The target is an Asp23/Gls24 family envelope stress response protein from bacteria, and the sequence shown may be only one of its domains. The binder is a 68-residue minibinder. Each variant below is compared with the incumbent, the best design so far, which at first is the starting design.

Target sequence: MESRLENPLGQVSISANAIANIVTNATLRCPGVAGMSTKSFTEEIANLLKVESPSRGVEINISEDKVNVNVFVLVSYGTNIPELADLIASNIKSDLEKYTGLIVASVNVNVVGIS
Starting binder: SLRERLRELAERLPDGRLRVDEERGRITLEIGEGTRLRLADPDDPALSERAERQFAEAAERMLERAEQ

Predicted complex (target, then binder):
């Protein structure tokens, strides 16, 4: 890819992608998470782009050096969903601070299905 | 219905901790400062019923703690 015409927008995408990867890994490690959704409202956008990244079910917003995280998850049958959501938020906050130093202002855990 | 039970709980909990959005039917429960649990598609009855039951149970526990 060149490189090719990489530019400041490419750098910003890489940085956001790194944050999304950290969030994805923190979420998938939590017991009770069956997967991250491909059926979120963003599935329509993923189909247009024909890429895999939107299928992770992560949305990141950075404002004033604070990070707001939305994750879209499928949860396993029998899971205590509020307890799982608390664990997901804790792991995301811990991992983002550890690897990036960014402050996590909010974590929204969106349950899109039970497996 | 569990949705009616959730609306009752929302009236009893402090403002903003449990919200039932009539426009999209989303249900949001604030678990702790900055952490929110949402049911993203409450119109799927097979999925919503289980999630809504657990949201209601969590909200009831929050209400019991607030009353002590």
């Amino acid at each position: 890819m060149e490189s090719r015409l990489e530019n400041p927008l490419g750098q910003v995408s890489i940085s956001a992608n790194a944050i999304a990867n950290i969030v994805t890994n923190a979420t998938l490690r939590c017991p009770g998470v069956a997967g991250m959704s491909t059926k979120s409202f963003t599935e329509e956008i993923a189909n247009l782009l024909k890429v895999e990244s939107p299928s992770r079910g992560v949305e990141i917003n950075i404002s004033e050096d604070k990070v707001n995280v939305n994750v879209f998850v499928l949860v396993s049958y029998g899971t205590n969903i509020p307890e799982l959501a608390d664990l997901i938020a804790s792991n995301i906050k811990s991992d983002l601070e550890k690897y990036t130093g960014l402050i996590v202002a909010s974590v929204n855990v969106n349950v899109v299905g039970i497996s | 219905s569990l949705r009616e039970r959730l609306r009752e709980l929302a009236e009893r909990l402090p403002d903003g901790r449990l919200r039932v959005d009539e426009e999209r039917g989303r249900i949001t429960l604030e678990i702790g400062e900055g952490t929110r649990l949402r049911l993203a598609d409450p119109d799927d009855p097979a999925l919503s019923e289980r999630a809504e039951r657990q949201f209601a149970e969590a909200a009831e526990r929050m209400l019991e703690r607030a009353e002590q």

The site on the target combines an exposed strand, Val107 to Val111, with helix residues such as Ile81, Pro82, Ala85 and Ala89. Loops around Tyr77 and Gly113 complete it. The binder lays its third strand (around Arg36 to Ala40) along the target's strand, backbone to backbone, while its second helix faces the loops. All structures and binding outcomes here come from a structure prediction model, not from laboratory measurement.

What happens if Leu47, on the binder's second helix, becomes proline: L47P?

Result: the variant is far less likely to bind, by the model, and the incumbent stays. Leu47 packs against the target's Gly113; with proline, the model finds no dependable docking arrangement. Proline fits poorly within a helix, so the substitution probably disturbs the surface that carries this contact.

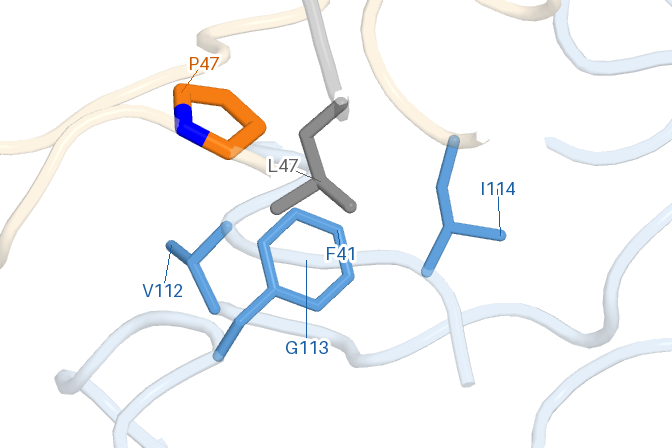
Close-up of L47P, with the old side chain gray, the new one orange, and the target's Phe41, Val112, Gly113 and Ile114 blue. Here and below, any dashes link polar atoms that lie close in one sampled model; the text goes by what most predictions agree on, which may be fewer bonds.

Can the binder's third strand take an aromatic side chain in place of a charged one at position 38, through R38F?

Result: the substitution is predicted to be severely harmful, so it is not carried forward. Arg38 lies over the target's Asn108 and Asn110, while its backbone pairs with Val109 and Val111. No trustworthy pose remains with phenylalanine. A likely reason is that a greasy ring suits these polar asparagines less well than arginine does.

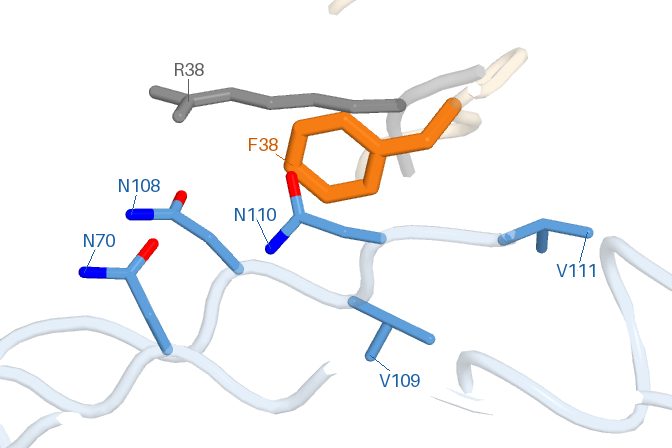
Close-up of R38F, the variant laid onto the earlier design's pose, with the target's Asn70, Asn108, Val109, Asn110 and Val111.

How does tyrosine compare with arginine at position 50 on the second helix: R50Y?

Result: the variant is predicted to bind more tightly and becomes the incumbent. Arg50 packs only on the target's Tyr77. Tyr50 keeps that contact, adds Gly78, Ile81 and Ile114, and its side chain hydrogen-bonds to the backbone of Gly78 and Thr79. Tyrosine plausibly suits this spot because it offers both an aromatic face and a polar group.

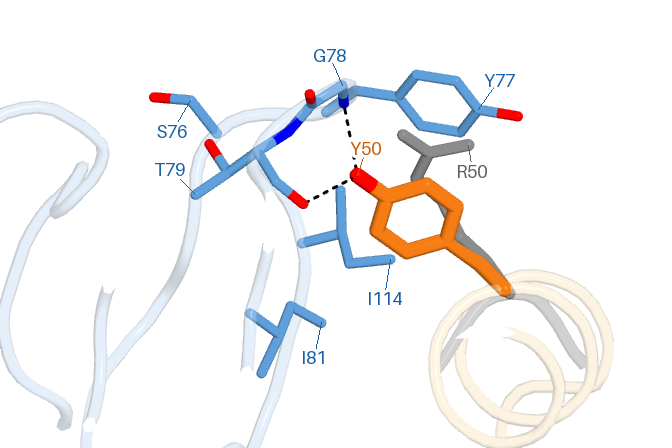
Close-up of R50Y, with the target's Ser76, Tyr77, Gly78, Thr79, Ile81 and Ile114.

Does the shape of a greasy side chain matter at position 39 on the third strand? The substitution is L39I.

Result: the modelled interaction gets weaker, and Leu39 stays. Both leucine and isoleucine only graze the target's Val111, and the binder's Leu47 even gains packing on that valine. The contacts therefore don't explain the loss.

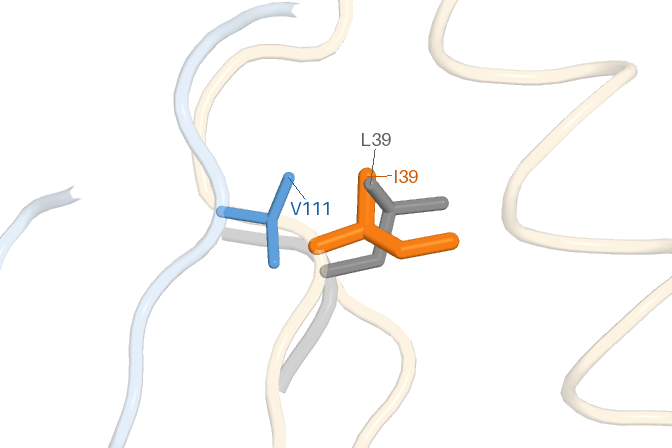
Close-up of L39I, with the target's Val111.

What about a loop residue that has no steady contact with the target? Here Pro42, just after the third strand, becomes isoleucine: P42I.

Result: the substitution is computed to be favorable and is carried forward. Neither proline nor isoleucine holds a lasting target contact in this comparison, so the interface offers no direct explanation. An effect on the binder's own loop is possible, but not shown.

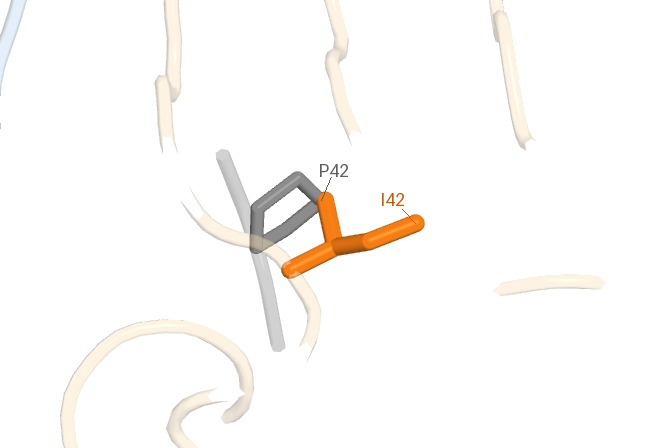
Close-up of P42I, where no target residue is close enough to be drawn.

Would a negative charge serve as well as a neutral amide at position 54 on the second helix: Q54E?

Result: this variant is more likely to bind, by the model, and takes over as the incumbent. Gln54 hydrogen-bonds to the backbone of the target's Thr79 and Ile81 and packs on Asn80, Ile81 and Pro82. Glu54 keeps only its bond and packing at Ile81. Elsewhere, Leu39 now packs on Val111 and Ala40 on Val112, while Leu47 trades Gly113 for Tyr77. Those shifts may offset the local losses, though the contacts don't settle it.

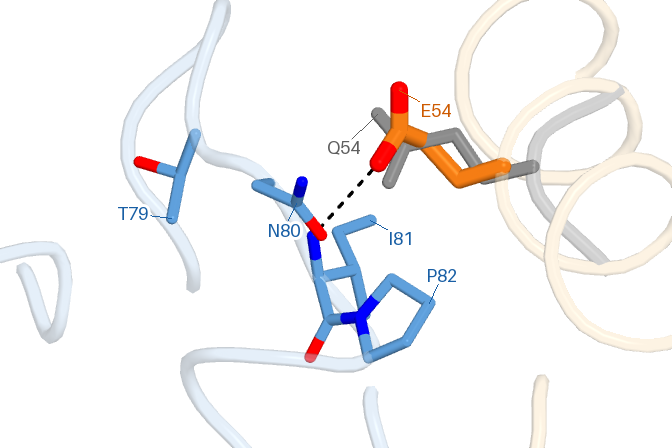
Close-up of Q54E, with the target's Thr79, Asn80, Ile81 and Pro82.

Can isoleucine stand in for leucine at position 47 on the second helix, with L47I?

Result: the modelled interaction gets much weaker, and the incumbent keeps its leucine. Leu47 now packs on the target's Tyr77 and Ile114; Ile47 holds Ile114 but exchanges Tyr77 for Gly113. Losing the tyrosine contact may contribute, yet so large a drop is not fully explained by one exchanged neighbor.

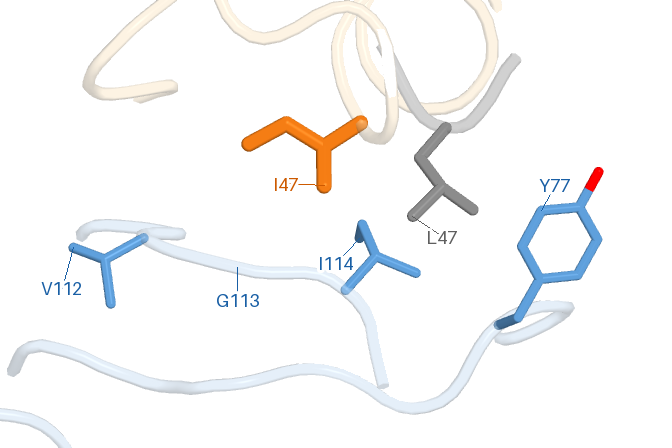
Close-up of L47I, with the target's Tyr77, Val112, Gly113 and Ile114.

What does a polar residue do at position 55 on the second helix, where the substitution is F55Q?

Result: it is predicted to be strongly harmful, and Phe55 remains. The phenylalanine makes only marginal contact with the target's Ile81, but its replacement leaves the model without a convincing pose. Since so little direct contact is at stake, the large aromatic side chain may matter more for supporting the binder itself.

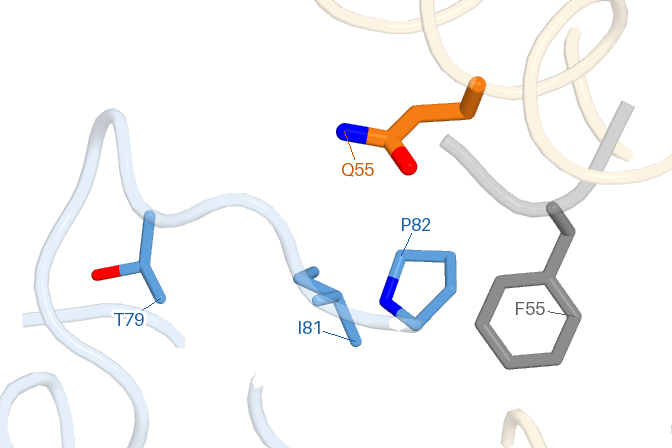
Close-up of F55Q, the variant laid onto the earlier design's pose, with the target's Thr79, Ile81 and Pro82.

Is there room for a bulkier side chain at position 37 on the third strand? The test is L37F.

Result: the variant is far less likely to bind, by the model, and is set aside. Leu37 packs among the target's Ile81, Pro82, Ala85 and Val109. With phenylalanine, no reliable placement emerges, perhaps because the larger ring is hard to fit among these neighbors.

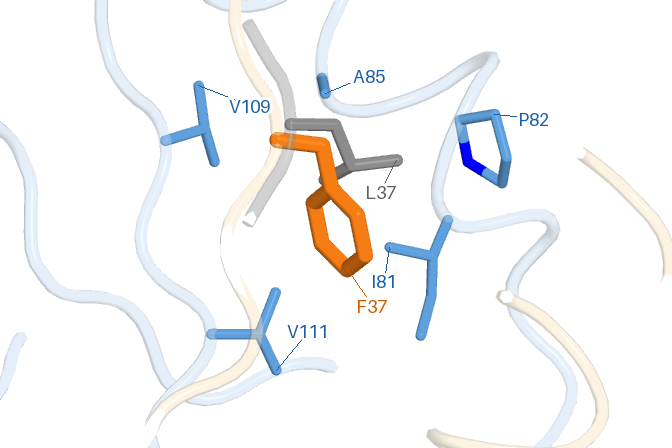
Close-up of L37F, with the target's Ile81, Pro82, Ala85, Val109 and Val111.

How much can one small trim change at position 35 on the third strand, through T35S?

Result: the modelled interaction becomes far weaker, so threonine stays. Thr35 packs on the target's Ala89. Ser35 loses that packing and hydrogen-bonds to Lys93 instead. Serine lacks threonine's methyl group, and the new polar contact apparently doesn't compensate for the missing greasy one.

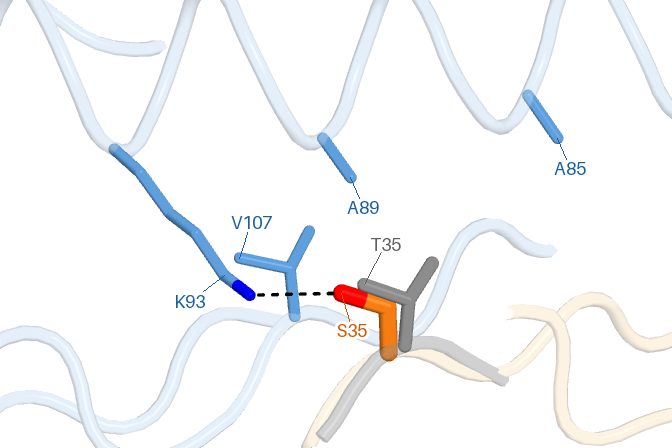
Close-up of T35S, with the target's Ala85, Ala89, Lys93 and Val107.

What if three positions change together? L37V and A40I alter the third strand, while L47A alters the second helix.

Result: the combination is predicted to be helpful, and all three substitutions join the incumbent. Val37 keeps only Ala85 of Leu37's four packing partners. Ile40 gives up Val112 but packs on Phe41 and Asn110, retaining its backbone pairing with Val111. Ala47 still packs on Ile114, and its backbone now hydrogen-bonds to Tyr77. The larger side chain at position 40 may offset trimming elsewhere, but the individual contributions cannot be separated.

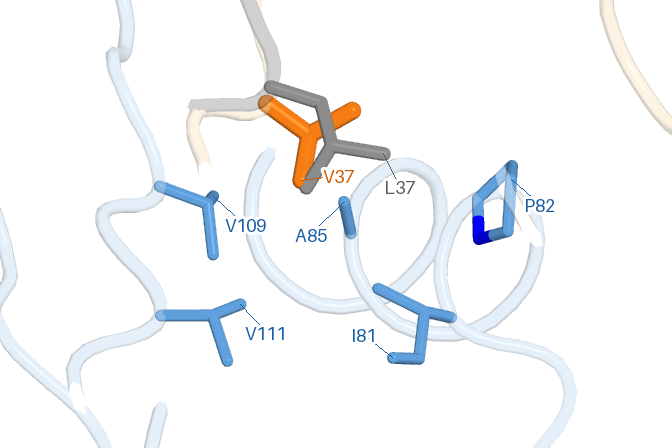
Close-up of L37V, with the target's Ile81, Pro82, Ala85, Val109 and Val111.

Can a residue without steady target contact be put to work? On the second strand, Arg26 becomes methionine: R26M.

Result: the predicted binding is essentially unchanged, so the incumbent stays. Met26 reaches the target's Leu48, and the binder's Ala51 gains packing on Ile114. Greasy contact is chemically reasonable here, but these additions bring no clear predicted benefit.

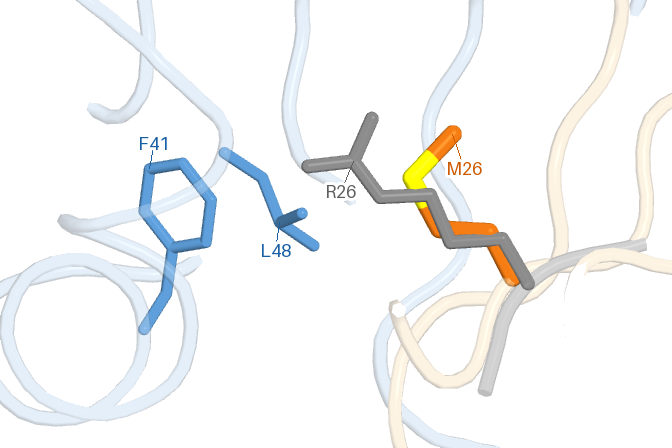
Close-up of R26M, with the target's Phe41 and Leu48.

Does the loop before the third strand need glycine at position 34, or will alanine do: G34A?

Result: the substitution is predicted to be harmless but no improvement, and glycine remains. Both residues keep the backbone pairing with the target's Val107. Ala34 also packs on Ser106, while Ala51 picks up Ile114. The extra methyl group seems to be tolerated without adding much.

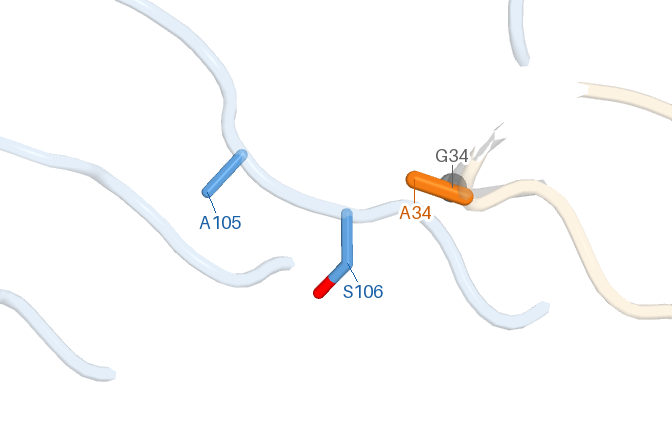
Close-up of G34A, with the target's Ala105 and Ser106.

Would a branched greasy side chain do something different at position 26 on the second strand, with R26I?

Result: the variant is about as likely to bind as the incumbent, by the model, and is not adopted. Ile26 packs on the target's Ile45. Around it, Arg24 gains Glu44, and both Arg38 and Ile40 gain Leu49, but Arg38 loses its packing on Asn110. That mixture of gains and loss is consistent with little net change.

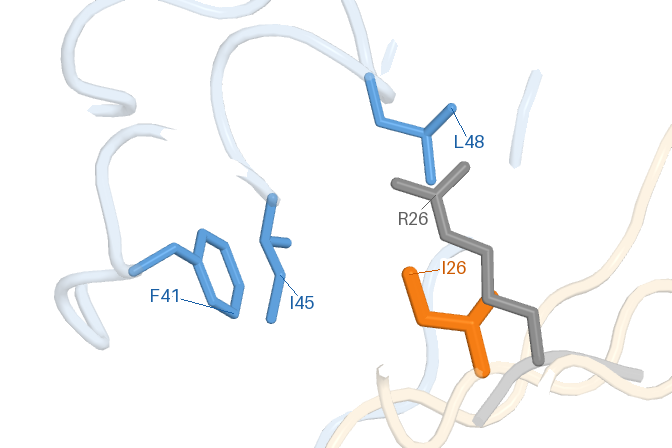
Close-up of R26I, with the target's Phe41, Ile45 and Leu48.

How small can position 47 on the second helix become? The substitution is A47G.

Result: the modelled interaction holds roughly level, and Ala47 stays. Gly47 retains the backbone hydrogen bond to the target's Tyr77 but loses packing on Ile114. Meanwhile, the binder's Ile42 gains packing on Gly113, which may balance that small loss.

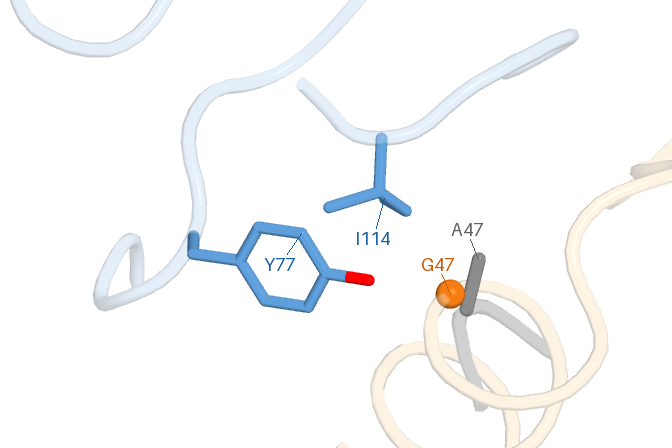
Close-up of A47G, with the target's Tyr77 and Ile114.

Can three interface positions change chemistry at once? R38N is on the third strand; Y50K and E54R are on the second helix.

Result: the combination is computed to be highly unfavorable, and none of it is kept. Asn38 preserves the backbone pairing and contacts Asn110, but no longer packs on Asn108. Lys50 loses every steady contact that Tyr50 had, while Arg54 moves to Tyr77 and Ile114. The whole pose shifts. Replacing tyrosine's aromatic surface is a plausible contributor, but blame cannot be assigned to one substitution.

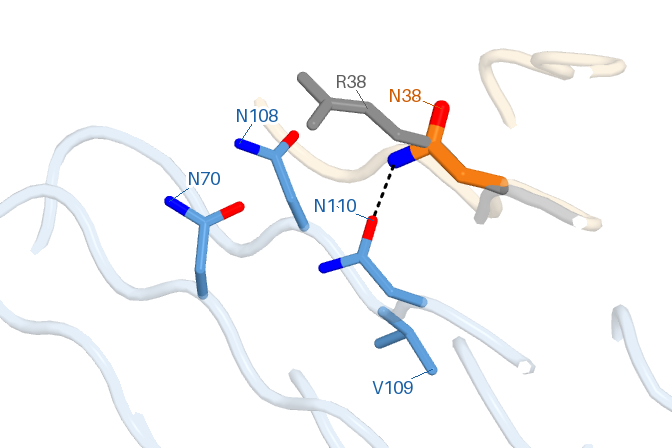
Close-up of R38N, with the target's Asn70, Asn108, Val109 and Asn110.

Does a residue at the edge of the interface still need its bulk? Leu29, on the second strand, becomes alanine: L29A.

Result: the variant is predicted to bind more weakly, so leucine stays. Leu29 has only a faint contact with the target's Pro82, and Ala29 has none. Tyr50 also loses Ile81, although Ile40 gains Val112 and Ile42 gains Gly113. The smaller side chain may give too little greasy support.

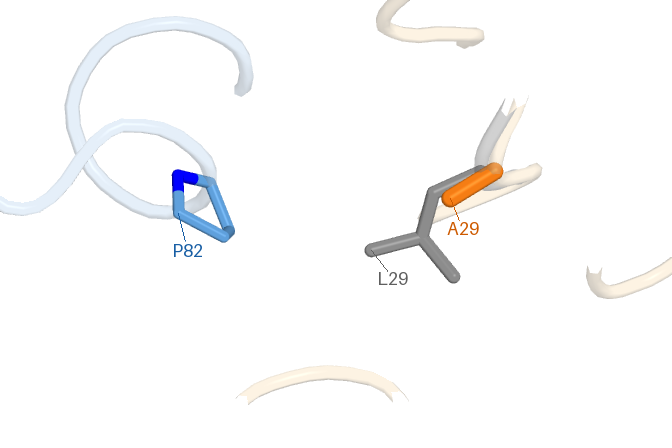
Close-up of L29A, with the target's Pro82.

The overall best design carries R50Y, P42I, Q54E, L37V, A40I and L47A. By the model, it is far more likely to bind than the starting design.

Final binder: SLRERLRELAERLPDGRLRVDEERGRITLEIGEGTRVRLIDIDDPAASEYAEREFAEAAERMLERAEQ

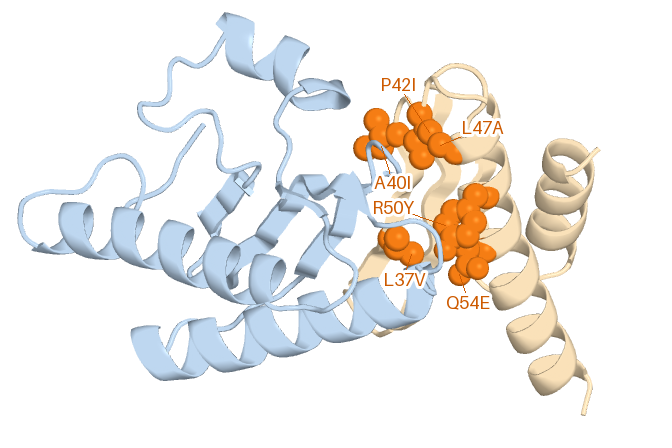
The whole final complex, with the target pale blue, the binder pale orange, and the side chains that differ from the start shown as orange spheres.

What does this target want from a binder? The predictions favor a strand paired with Val107 to Val111, with side chains matched to each neighbor. Thr35 suits the small greasy spot at Ala89, where serine falls short. Arg38 fits beside Asn108 and Asn110; phenylalanine is a poor choice, and asparagine is unproven because it fails only in company. At position 37, avoid phenylalanine. Valine there and isoleucine at 40 work as part of a favorable trio, not as separately proven gains.

On the helix, tyrosine at position 50 is the clearest asset, joining aromatic packing around Tyr77 and Ile81 to hydrogen bonds with the loop backbone. Glutamate is favored over glutamine at 54, though the reason is unclear. Position 47 accepts alanine or glycine in the later design, but proline and isoleucine are best avoided in the contexts tried.

Quiet positions deserve care too: keep Leu29, Leu39 and Phe55, whose slight contacts understate their predicted importance. Ile42 helps for reasons the contacts don't reveal. Positions 26 and 34 tolerate the changes tried, a reminder that an added contact need not mean stronger predicted binding.